The target is a phosphatase from Lysinibacillus.

Target sequence: MTTFYLVRHGETVWNKEHRLQGWLDSPLSENGILHAQKLGEQLKNIPFTAAYSSTSGRAKETLHYLTVGRKLAIHYEDDLREIFLGNWQGKTVEDIMVSNRFDYELYTHFPAQFVATHTESFGEVTERAMYTLKNIAKRYPHEHILIVSHGVTIKCMINAILERGIDQLWTAPHIEGTSVTIVERTEESWHVKVIGSTQHLQ

Starting minibinder sequence: MTSKRVRIPMPLAELRRNVREHPGLELRPAIPDDLLDDPIESDNLWVVADKRTGTRVFLVAIDGSGRQATLIRYEPQ

Computed backbone of the complex, before any changes:
């Protein structure tokens, strides 16, 4: 049984501006750093064997603060990146709602009808993310594994693990910055233990 | 389902362009089943719907001029 600790990266400057990032990047905010440090303290007694992070700078930065003082094998994976959002990347939600309201409404409220012409689809994100988790589970069949990834990607993972259709992608709870989702993989099945915990922030 | 409505004004020409760019969607006149329990007052009601499943995405009210649309969706509480 492999236990995954799925962490969304900490708050970034662009999160504070309500600006979409995708495969672009911005630095962690002061709050994002503080929250990652608090999570590192909360997780300090978990015997992680390895950590896997998205290649995005914000995920790498979050992992750094999570693992201060730990000696840990670290791997960086492009397949743990956020959804690629094409020309929405770097724009605020307000700007997108002025210029692309129809598609943005589909993305946020009718994900099953969202058409990915110049972006990744939710299905493509799900496929690459779940393939990565399953390969890690094969490599570490009895271990605790730290994963730093992104909001949409973690939602896609949860949705796949719970065997939900894409129409349920945005079902509560929201995945906050530095939140922890704990899932277990056996040879045959997944078990969700915790979704989107922010106990370290209380 | 909750009754909270979100109204999205959009020129009809823009709506038609968006639907053309989404081949799996259609813009068609509303039928009674599309309205569920929501008594929307309009002489000119349409829907944006998934062609394959019939799933309603938006109700659409077209104004008296025929140039402006209001897309309507519902939020869960």
């Amino acid at each position: 049984m492999t236990t995954f600790y799925l962490v969304r990266h900490g708050e970034t400057v662009w999160n504070k501006e309500h600006r979409l990032q995708g495969w672009l990047d911005s630095p962690l905010s002061e709050n994002g750093i503080l929250h990652a440090q608090k999570l590192g303290e909360q997780l300090k007694n978990i015997p992680f064997t390895a950590a896997y992070s998205s290649t995005s700078g914000r995920a790498k930065e979050t992992l750094h603060y999570l693992t201060v003082g730990r000696k840990l094998a670290i791997h960086y994976e492009d397949d743990l990146r956020e959804i690629f959002l094409g020309n929405w990347q770097g724009k605020t939600v307000e700007d997108i709602m002025v210029s692309n309201r129809f598609d943005y409404e589909l993305y946020t409220h009718f994900p099953a009808q969202f058409v990915a012409t110049h972006t990744e689809s939710f299905g493509e994100v799900t496929e690459r993310a779940m393939y990565t988790l399953k390969n890690i589970a094969k490599r570490y069949p009895h271990e605790h594994i730290l994963i730093v990834s992104h909001g949409v990607t973690i939602k896609c993972m949860i949705n796949a693990i719970l065997e939900r259709g894409i129409d349920q992608l945005w079902t509560a709870p929201h995945i906050e910055g530095t939140s922890v989702t704990i899932v277990e993989r056996t040879e045959e099945s997944w078990h969700v233990k915790v979704i989107g915990s922010t106990q370290h922030l209380q | 389902m909750t009754s909270k409505r979100v109204r999205i004004p959009m020129p009809l020409a823009e709506l038609r362009r968006n639907v053309r760019e989404h081949p799996g969607l259609e813009l068609r006149p509303a039928i009674p089943d599309d309205l569920l329990d929501d008594p929307i007052e309009s002489d000119n009601l349409w829907v944006v719907a998934d062609k394959r499943t019939g799933t309603r995405v938006f109700l659409v009210a077209i104004d008296g001029s025929g140039r402006q649309a209001t897309l309507i969706r519902y939020e869960p509480q």

All structures and effects described here are computed predictions, and none has been confirmed by experiment.

## Mutant 1

How does the starting binder respond to F58→D + E75→T, in strand 4 and a loop?

Result: A large loss is predicted. Binder F58 lies against target F102, E105 and F110, while E75 only grazes H109. The mutant cannot be placed reliably on the target. Aspartate probably suits this site poorly, bringing negative charge to aromatic rings and a glutamate. The starting design remains the reference.

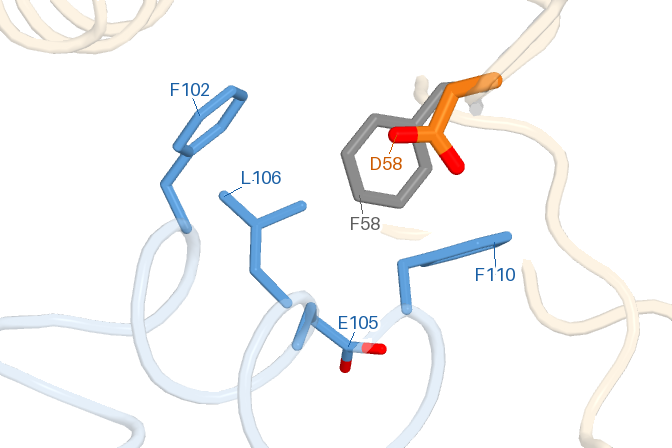
F58→D, overlaid on the reference pose, by target F102, E105, L106 and F110, with the old side chain gray, the new one orange and target residues blue. These views use one predicted model apiece and draw its polar contacts as dashes; the text follows the consensus of the predictions, so the two can differ.

## Mutant 2

What follows from V6→L + L15→Y, in strand 1 and helix 1?

Result: The pair is predicted to be damaging and is dropped. Binder L6 brushes target R101, as valine did, and also E105. L15 rested on target F102, but the larger, more polar tyrosine makes no lasting contact. Binder F58 also leaves target F110, and new contacts from binder D50, T55 and P76 apparently do not compensate.

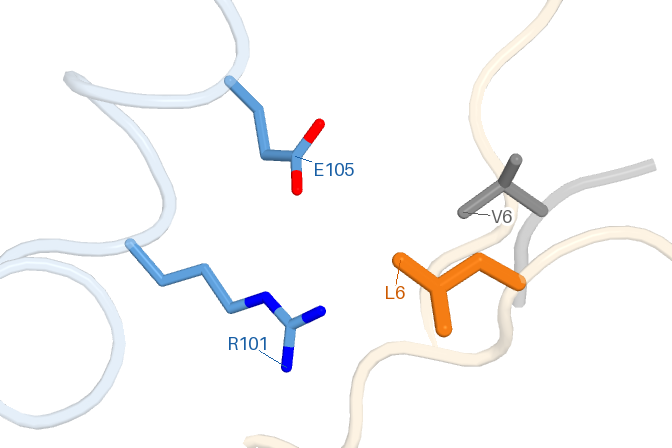
V6→L beside target R101 and E105.

## Mutant 3

What happens with V6→P + F58→E?

Result: The predicted loss is large, with no dependable placement, so the reference stands. Glutamate puts an acid where binder F58 met target F102, E105 and F110. V6 only skimmed target R101, but proline could disturb strand 1, so either swap may be responsible.

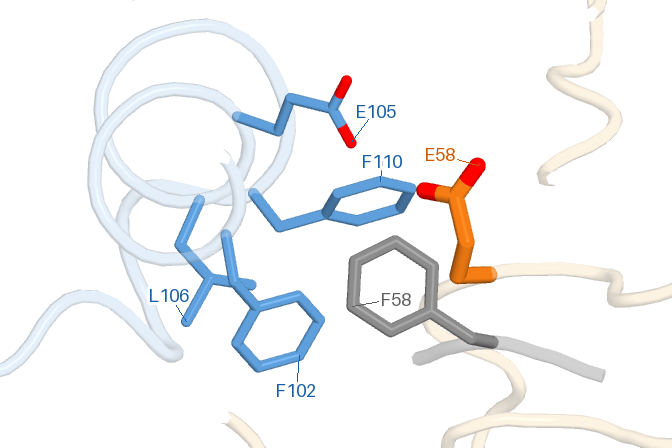
F58→E with target F102, E105, L106 and F110.

## Mutant 4

How do the loop swaps S3→K + V57→P fare?

Result: They are predicted to be advantageous, and this mutant becomes the reference. Binder position 3 stays clear of the target. V57 touched target F110 and Q113, whereas proline sits against L106 and F110. Binder D50 and T55 now reach Q113, and F58 trades F110 for L106. The rigid, nonpolar proline may settle the loop onto this hydrophobic patch, though its effect is not separated from that of K3.

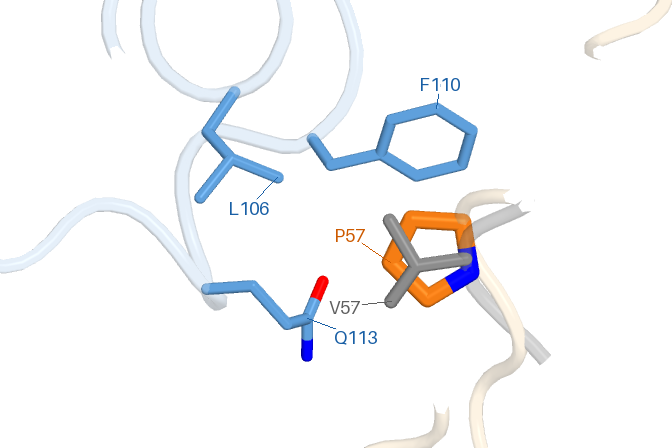
V57→P with target L106, F110 and Q113.

## Mutant 5

What do V48→F + R73→L, in strands 3 and 5, do to the new reference?

Result: They bring a large predicted loss and are discarded. Binder R73 forms a salt bridge with target E105, hydrogen-bonds to H109 and leans on F110. Leucine can supply neither polar interaction. V48 was at the edge of target F102, where a ring might cause crowding, but the mutant's position is too uncertain to tell.

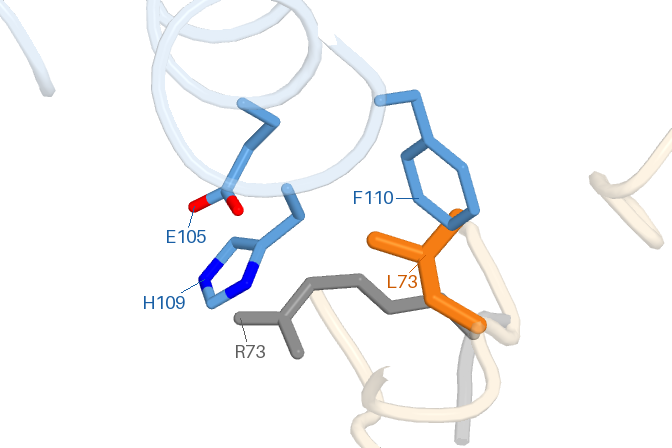
R73→L with target E105, H109 and F110.

## Mutant 6

What is the effect of H22→K + L25→Y, in a loop and strand 2?

Result: This is predicted to be severely damaging, and the reference is unchanged. Binder K22 keeps histidine's contacts with target F102 and V115, adds L106, and replaces the hydrogen bond to D103 with a salt bridge. L25 lay against target F102 and Q113; tyrosine meets F102, L106 and V115 and hydrogen-bonds to the Q113 backbone. Binder T53 and T55 gain hydrogen bonds to Q113 while D50 loses its own. These seemingly favorable contacts do not explain the loss.

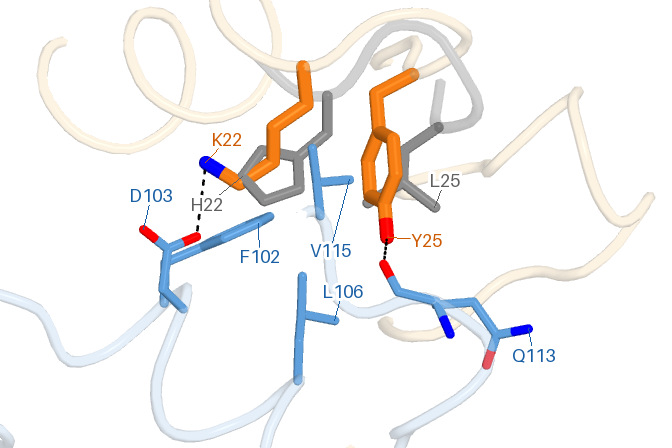
H22→K + L25→Y with target F102, D103, L106, Q113 and V115.

## Mutant 7

How does the binder take L25→M + P57→E + R73→A?

Result: A large loss is predicted, and the swaps are set aside. No trustworthy arrangement emerges. Glutamate brings charge to where binder P57 met target L106 and F110, and alanine removes the side chain that reached target E105 and H109. Methionine is a milder change beside target F102.

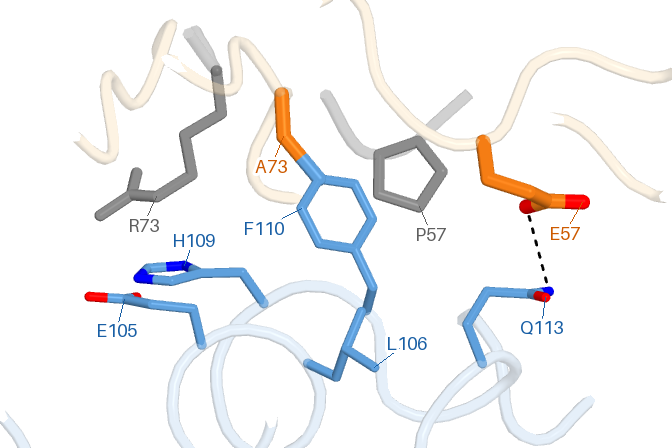
R73→A + P57→E with target E105, L106, H109, F110 and Q113.

## Mutant 8

What comes of I8→H + T55→Q, in strand 1 and a loop?

Result: The pair is predicted to be highly damaging and is not kept. Binder I8 rests against target R101 and E105, and T55 against Q113. The mutant has no reliable position. Both sites may prefer their original branched shapes to these larger polar side chains.

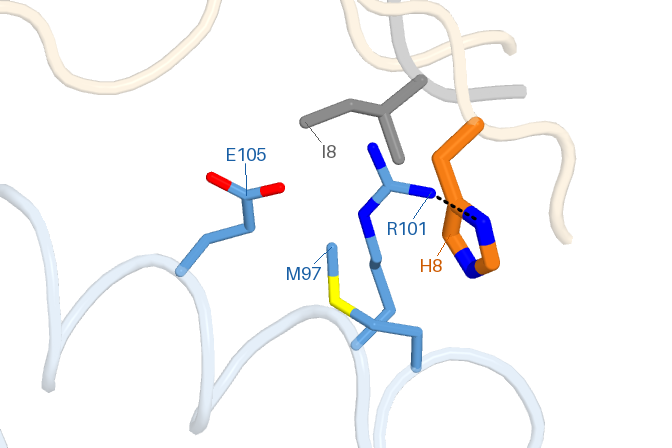
I8→H with target M97, R101 and E105.

## Mutant 9

Where do the strand swaps L25→E + R73→N lead?

Result: They give a large predicted loss and an uncertain complex, so the reference holds. Glutamate puts charge where binder L25 met the ring of target F102. Asparagine can hydrogen-bond, but lacks the reach and positive charge that binder R73 offered target E105.

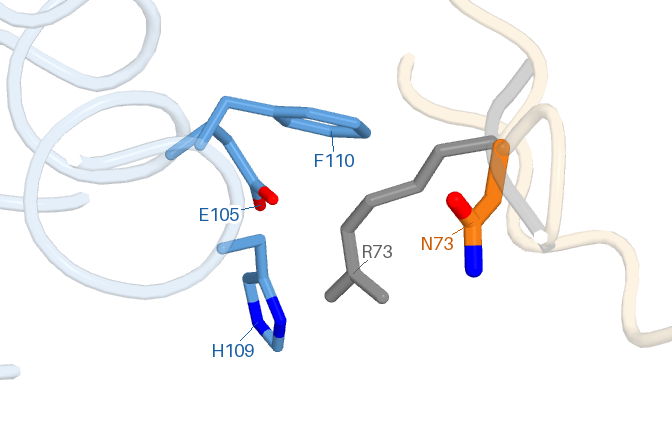
R73→N, overlaid on the reference pose, by target E105, H109 and F110.

## Mutant 10

What about I8→V + F58→Y?

Result: The predicted loss is large, and neither swap is retained. Valine shortens the side chain lying against target R101 and E105. Tyrosine adds a hydroxyl to the ring that meets target F102, E105 and L106. Even these small changes leave the placement unresolved, which may mean a close fit at one or both sites.

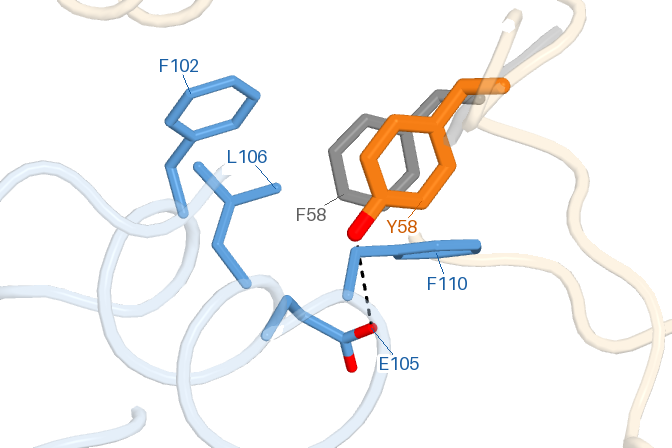
F58→Y with target F102, E105, L106 and F110.

## Mutant 11

How does I8→V + V19→F compare with the reference?

Result: It is predicted to be strongly damaging and is dropped, with no credible placement. Binder V19, in helix 1, only grazed target F102, and phenylalanine may be too bulky there. Sharing I8→V with mutant 10 casts suspicion on shortening the contact with target R101 and E105, but does not prove it harmful.

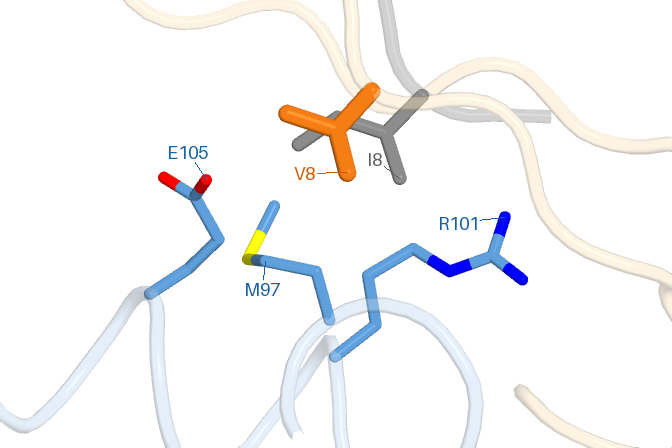
I8→V with target M97, R101 and E105.

## Mutant 12

What does L15→Y + T55→A + R73→K do?

Result: A large predicted loss leaves the reference in place. Lysine keeps the positive charge facing target E105, but lacks arginine's broad hydrogen-bonding tip, which may matter for H109. Tyrosine replaces a leucine on target F102, and alanine offers less surface to target Q113. With the complex poorly defined, no single cause stands out.

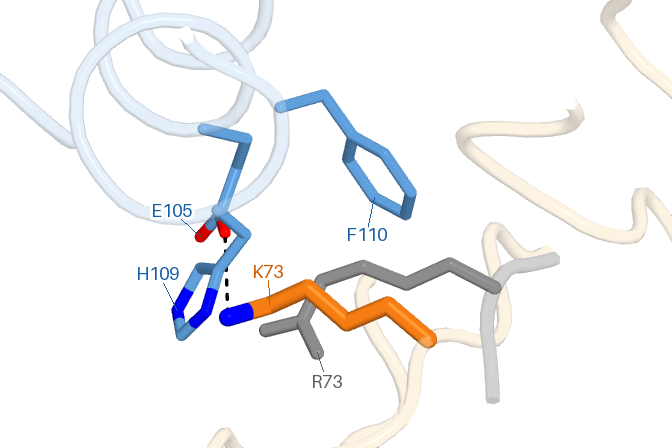
R73→K with target E105, H109 and F110.

## Mutant 13

How do F58→N + R73→S, in strands 4 and 5, fare?

Result: They are predicted to be very damaging and are discarded. Small polar residues replace both the ring against target F102 and L106 and the charge paired with target E105. Losing so much surface plausibly explains why the binder finds no dependable position.

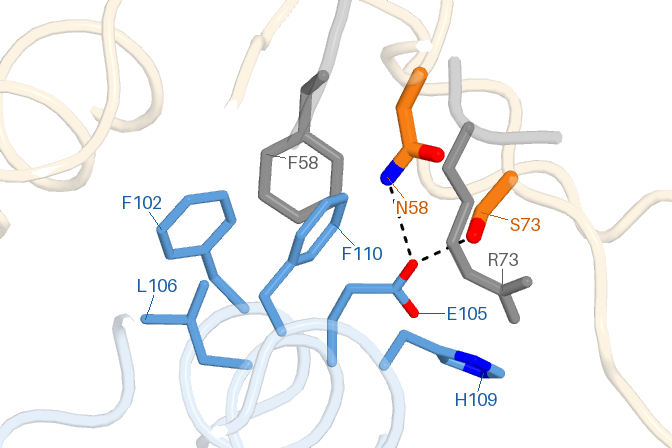
R73→S + F58→N with target F102, E105, L106, H109 and F110.

## Mutant 14

What follows from V6→L + P57→G + R73→K?

Result: The predicted loss is large, the placement is uncertain, and the reference stays. Glycine removes the ring touching target L106 and F110 and probably loosens the loop. Lysine may again be an imperfect partner for target E105 and H109. Binder position 6 was only at the fringe of target R101.

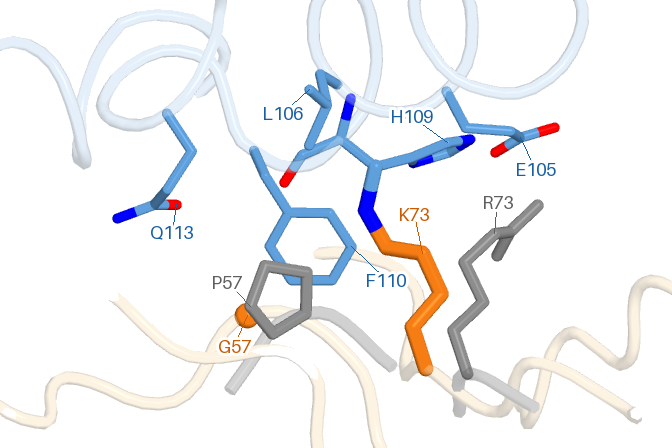
R73→K + P57→G with target E105, L106, H109, F110 and Q113.

## Mutant 15

What happens with P57→V + R73→T?

Result: This is predicted to be severely damaging and is not carried forward. Binder V57 returns to target F110 and Q113, giving up L106, while binder D50 and T55 lose Q113. Threonine only skims target E105 and F110, without arginine's salt bridge or its hydrogen bond to H109, although binder P76 now touches H109. Since V57 gave a workable interface in the starting design, losing arginine is probably a major cause.

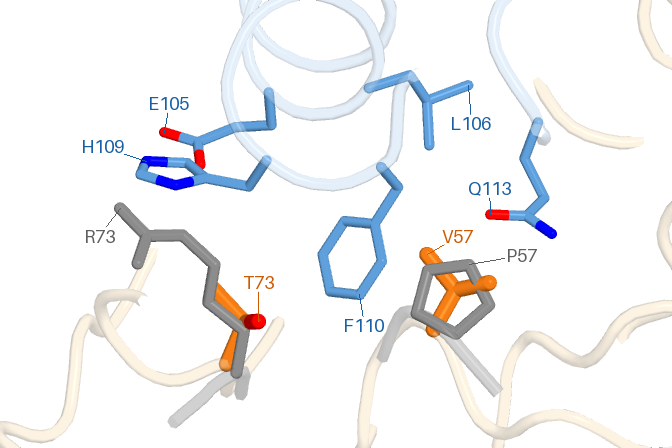
P57→V + R73→T with target E105, L106, H109, F110 and Q113.

## Mutant 16

What is the effect of L25→M + L71→V, in strands 2 and 5?

Result: A large loss is predicted, so the reference is kept. Both binder leucines touched target F102. Methionine keeps target Q113 but shifts to L106, and the shorter valine makes no consistent contact. Binder M10 also leaves F102 as V19 moves in. Poorer enclosure of that ring is a likely explanation.

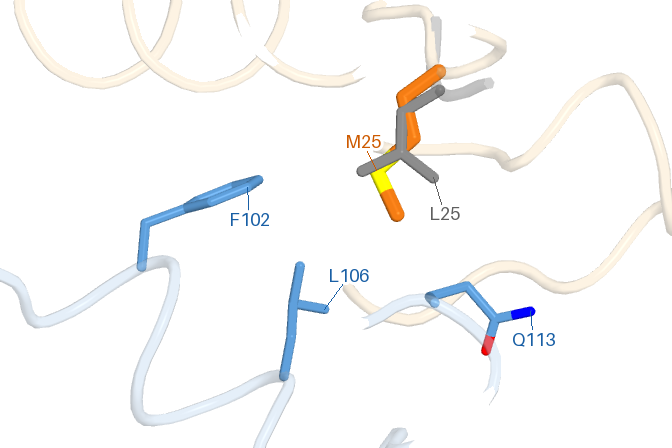
L25→M with target F102, L106 and Q113.

## Mutant 17

How does the binder respond to the loop swaps I31→R + E41→D + T55→V?

Result: A gain is predicted, and this mutant becomes the reference. Binder positions 31 and 41 have no lasting target contact before or after. V55 rests against target Q113 as threonine did, with a methyl in place of the hydroxyl, and binder V19 now sits against target F102. Nonpolar packing may improve, but the gain cannot be assigned to any one swap.

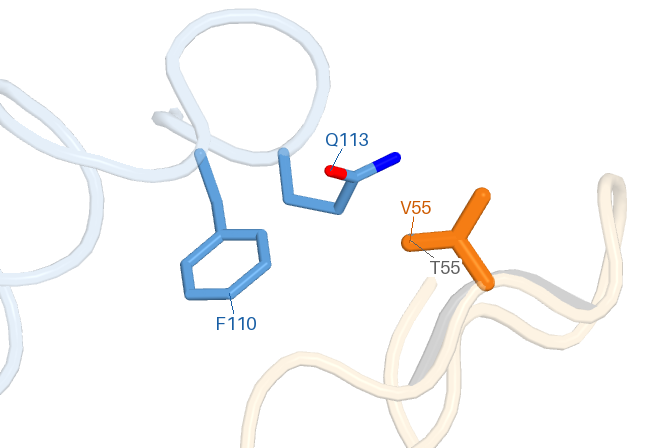
T55→V with target F110 and Q113.

## What the target wants

Mutant 17 is the best design overall. It carries S3→K + I31→R + E41→D + T55→V + V57→P, has a confidently modelled interface, and is predicted to be advantageous relative to the start.

Final sequence: MTKKRVRIPMPLAELRRNVREHPGLELRPARPDDLLDDPIDSDNLWVVADKRTGVRPFLVAIDGSGRQATLIRYEPQ

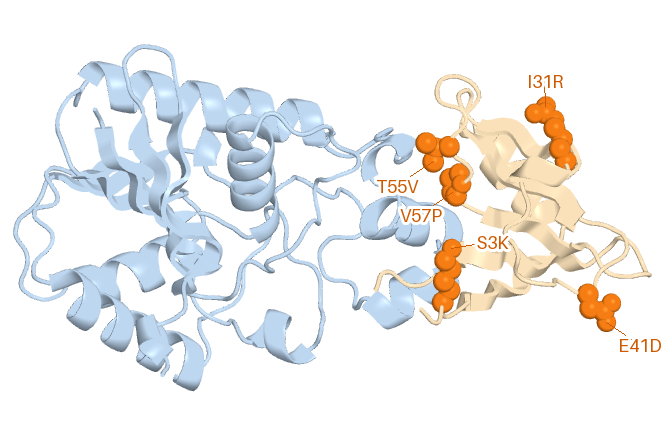
The final complex, with the target pale blue, the binder pale orange and side chains that differ from the start as orange spheres.

The predictions favor a largely nonpolar cradle around target F102, formed by binder L15, V19, L25, F58 and L71, with N18 and H22 alongside. H22 also hydrogen-bonds to target D103 and touches V115. They favor arginine at binder position 73, pairing with target E105 and hydrogen-bonding to H109, and isoleucine at position 8 against target R101 and E105. Compact nonpolar loop residues appear to suit the rest, with binder P57 on target L106 and F110, and V55 on target Q113, to which binder D50 hydrogen-bonds.

The predictions disfavor mutants that replace binder R73, F58, I8 or L25, even conservatively, as well as those with tyrosine at 15, valine at 71, or glutamate or glycine at 57. Extra polar contacts are no guarantee of a predicted gain. Because every mutant combines swaps, these preferences for individual positions remain inferences.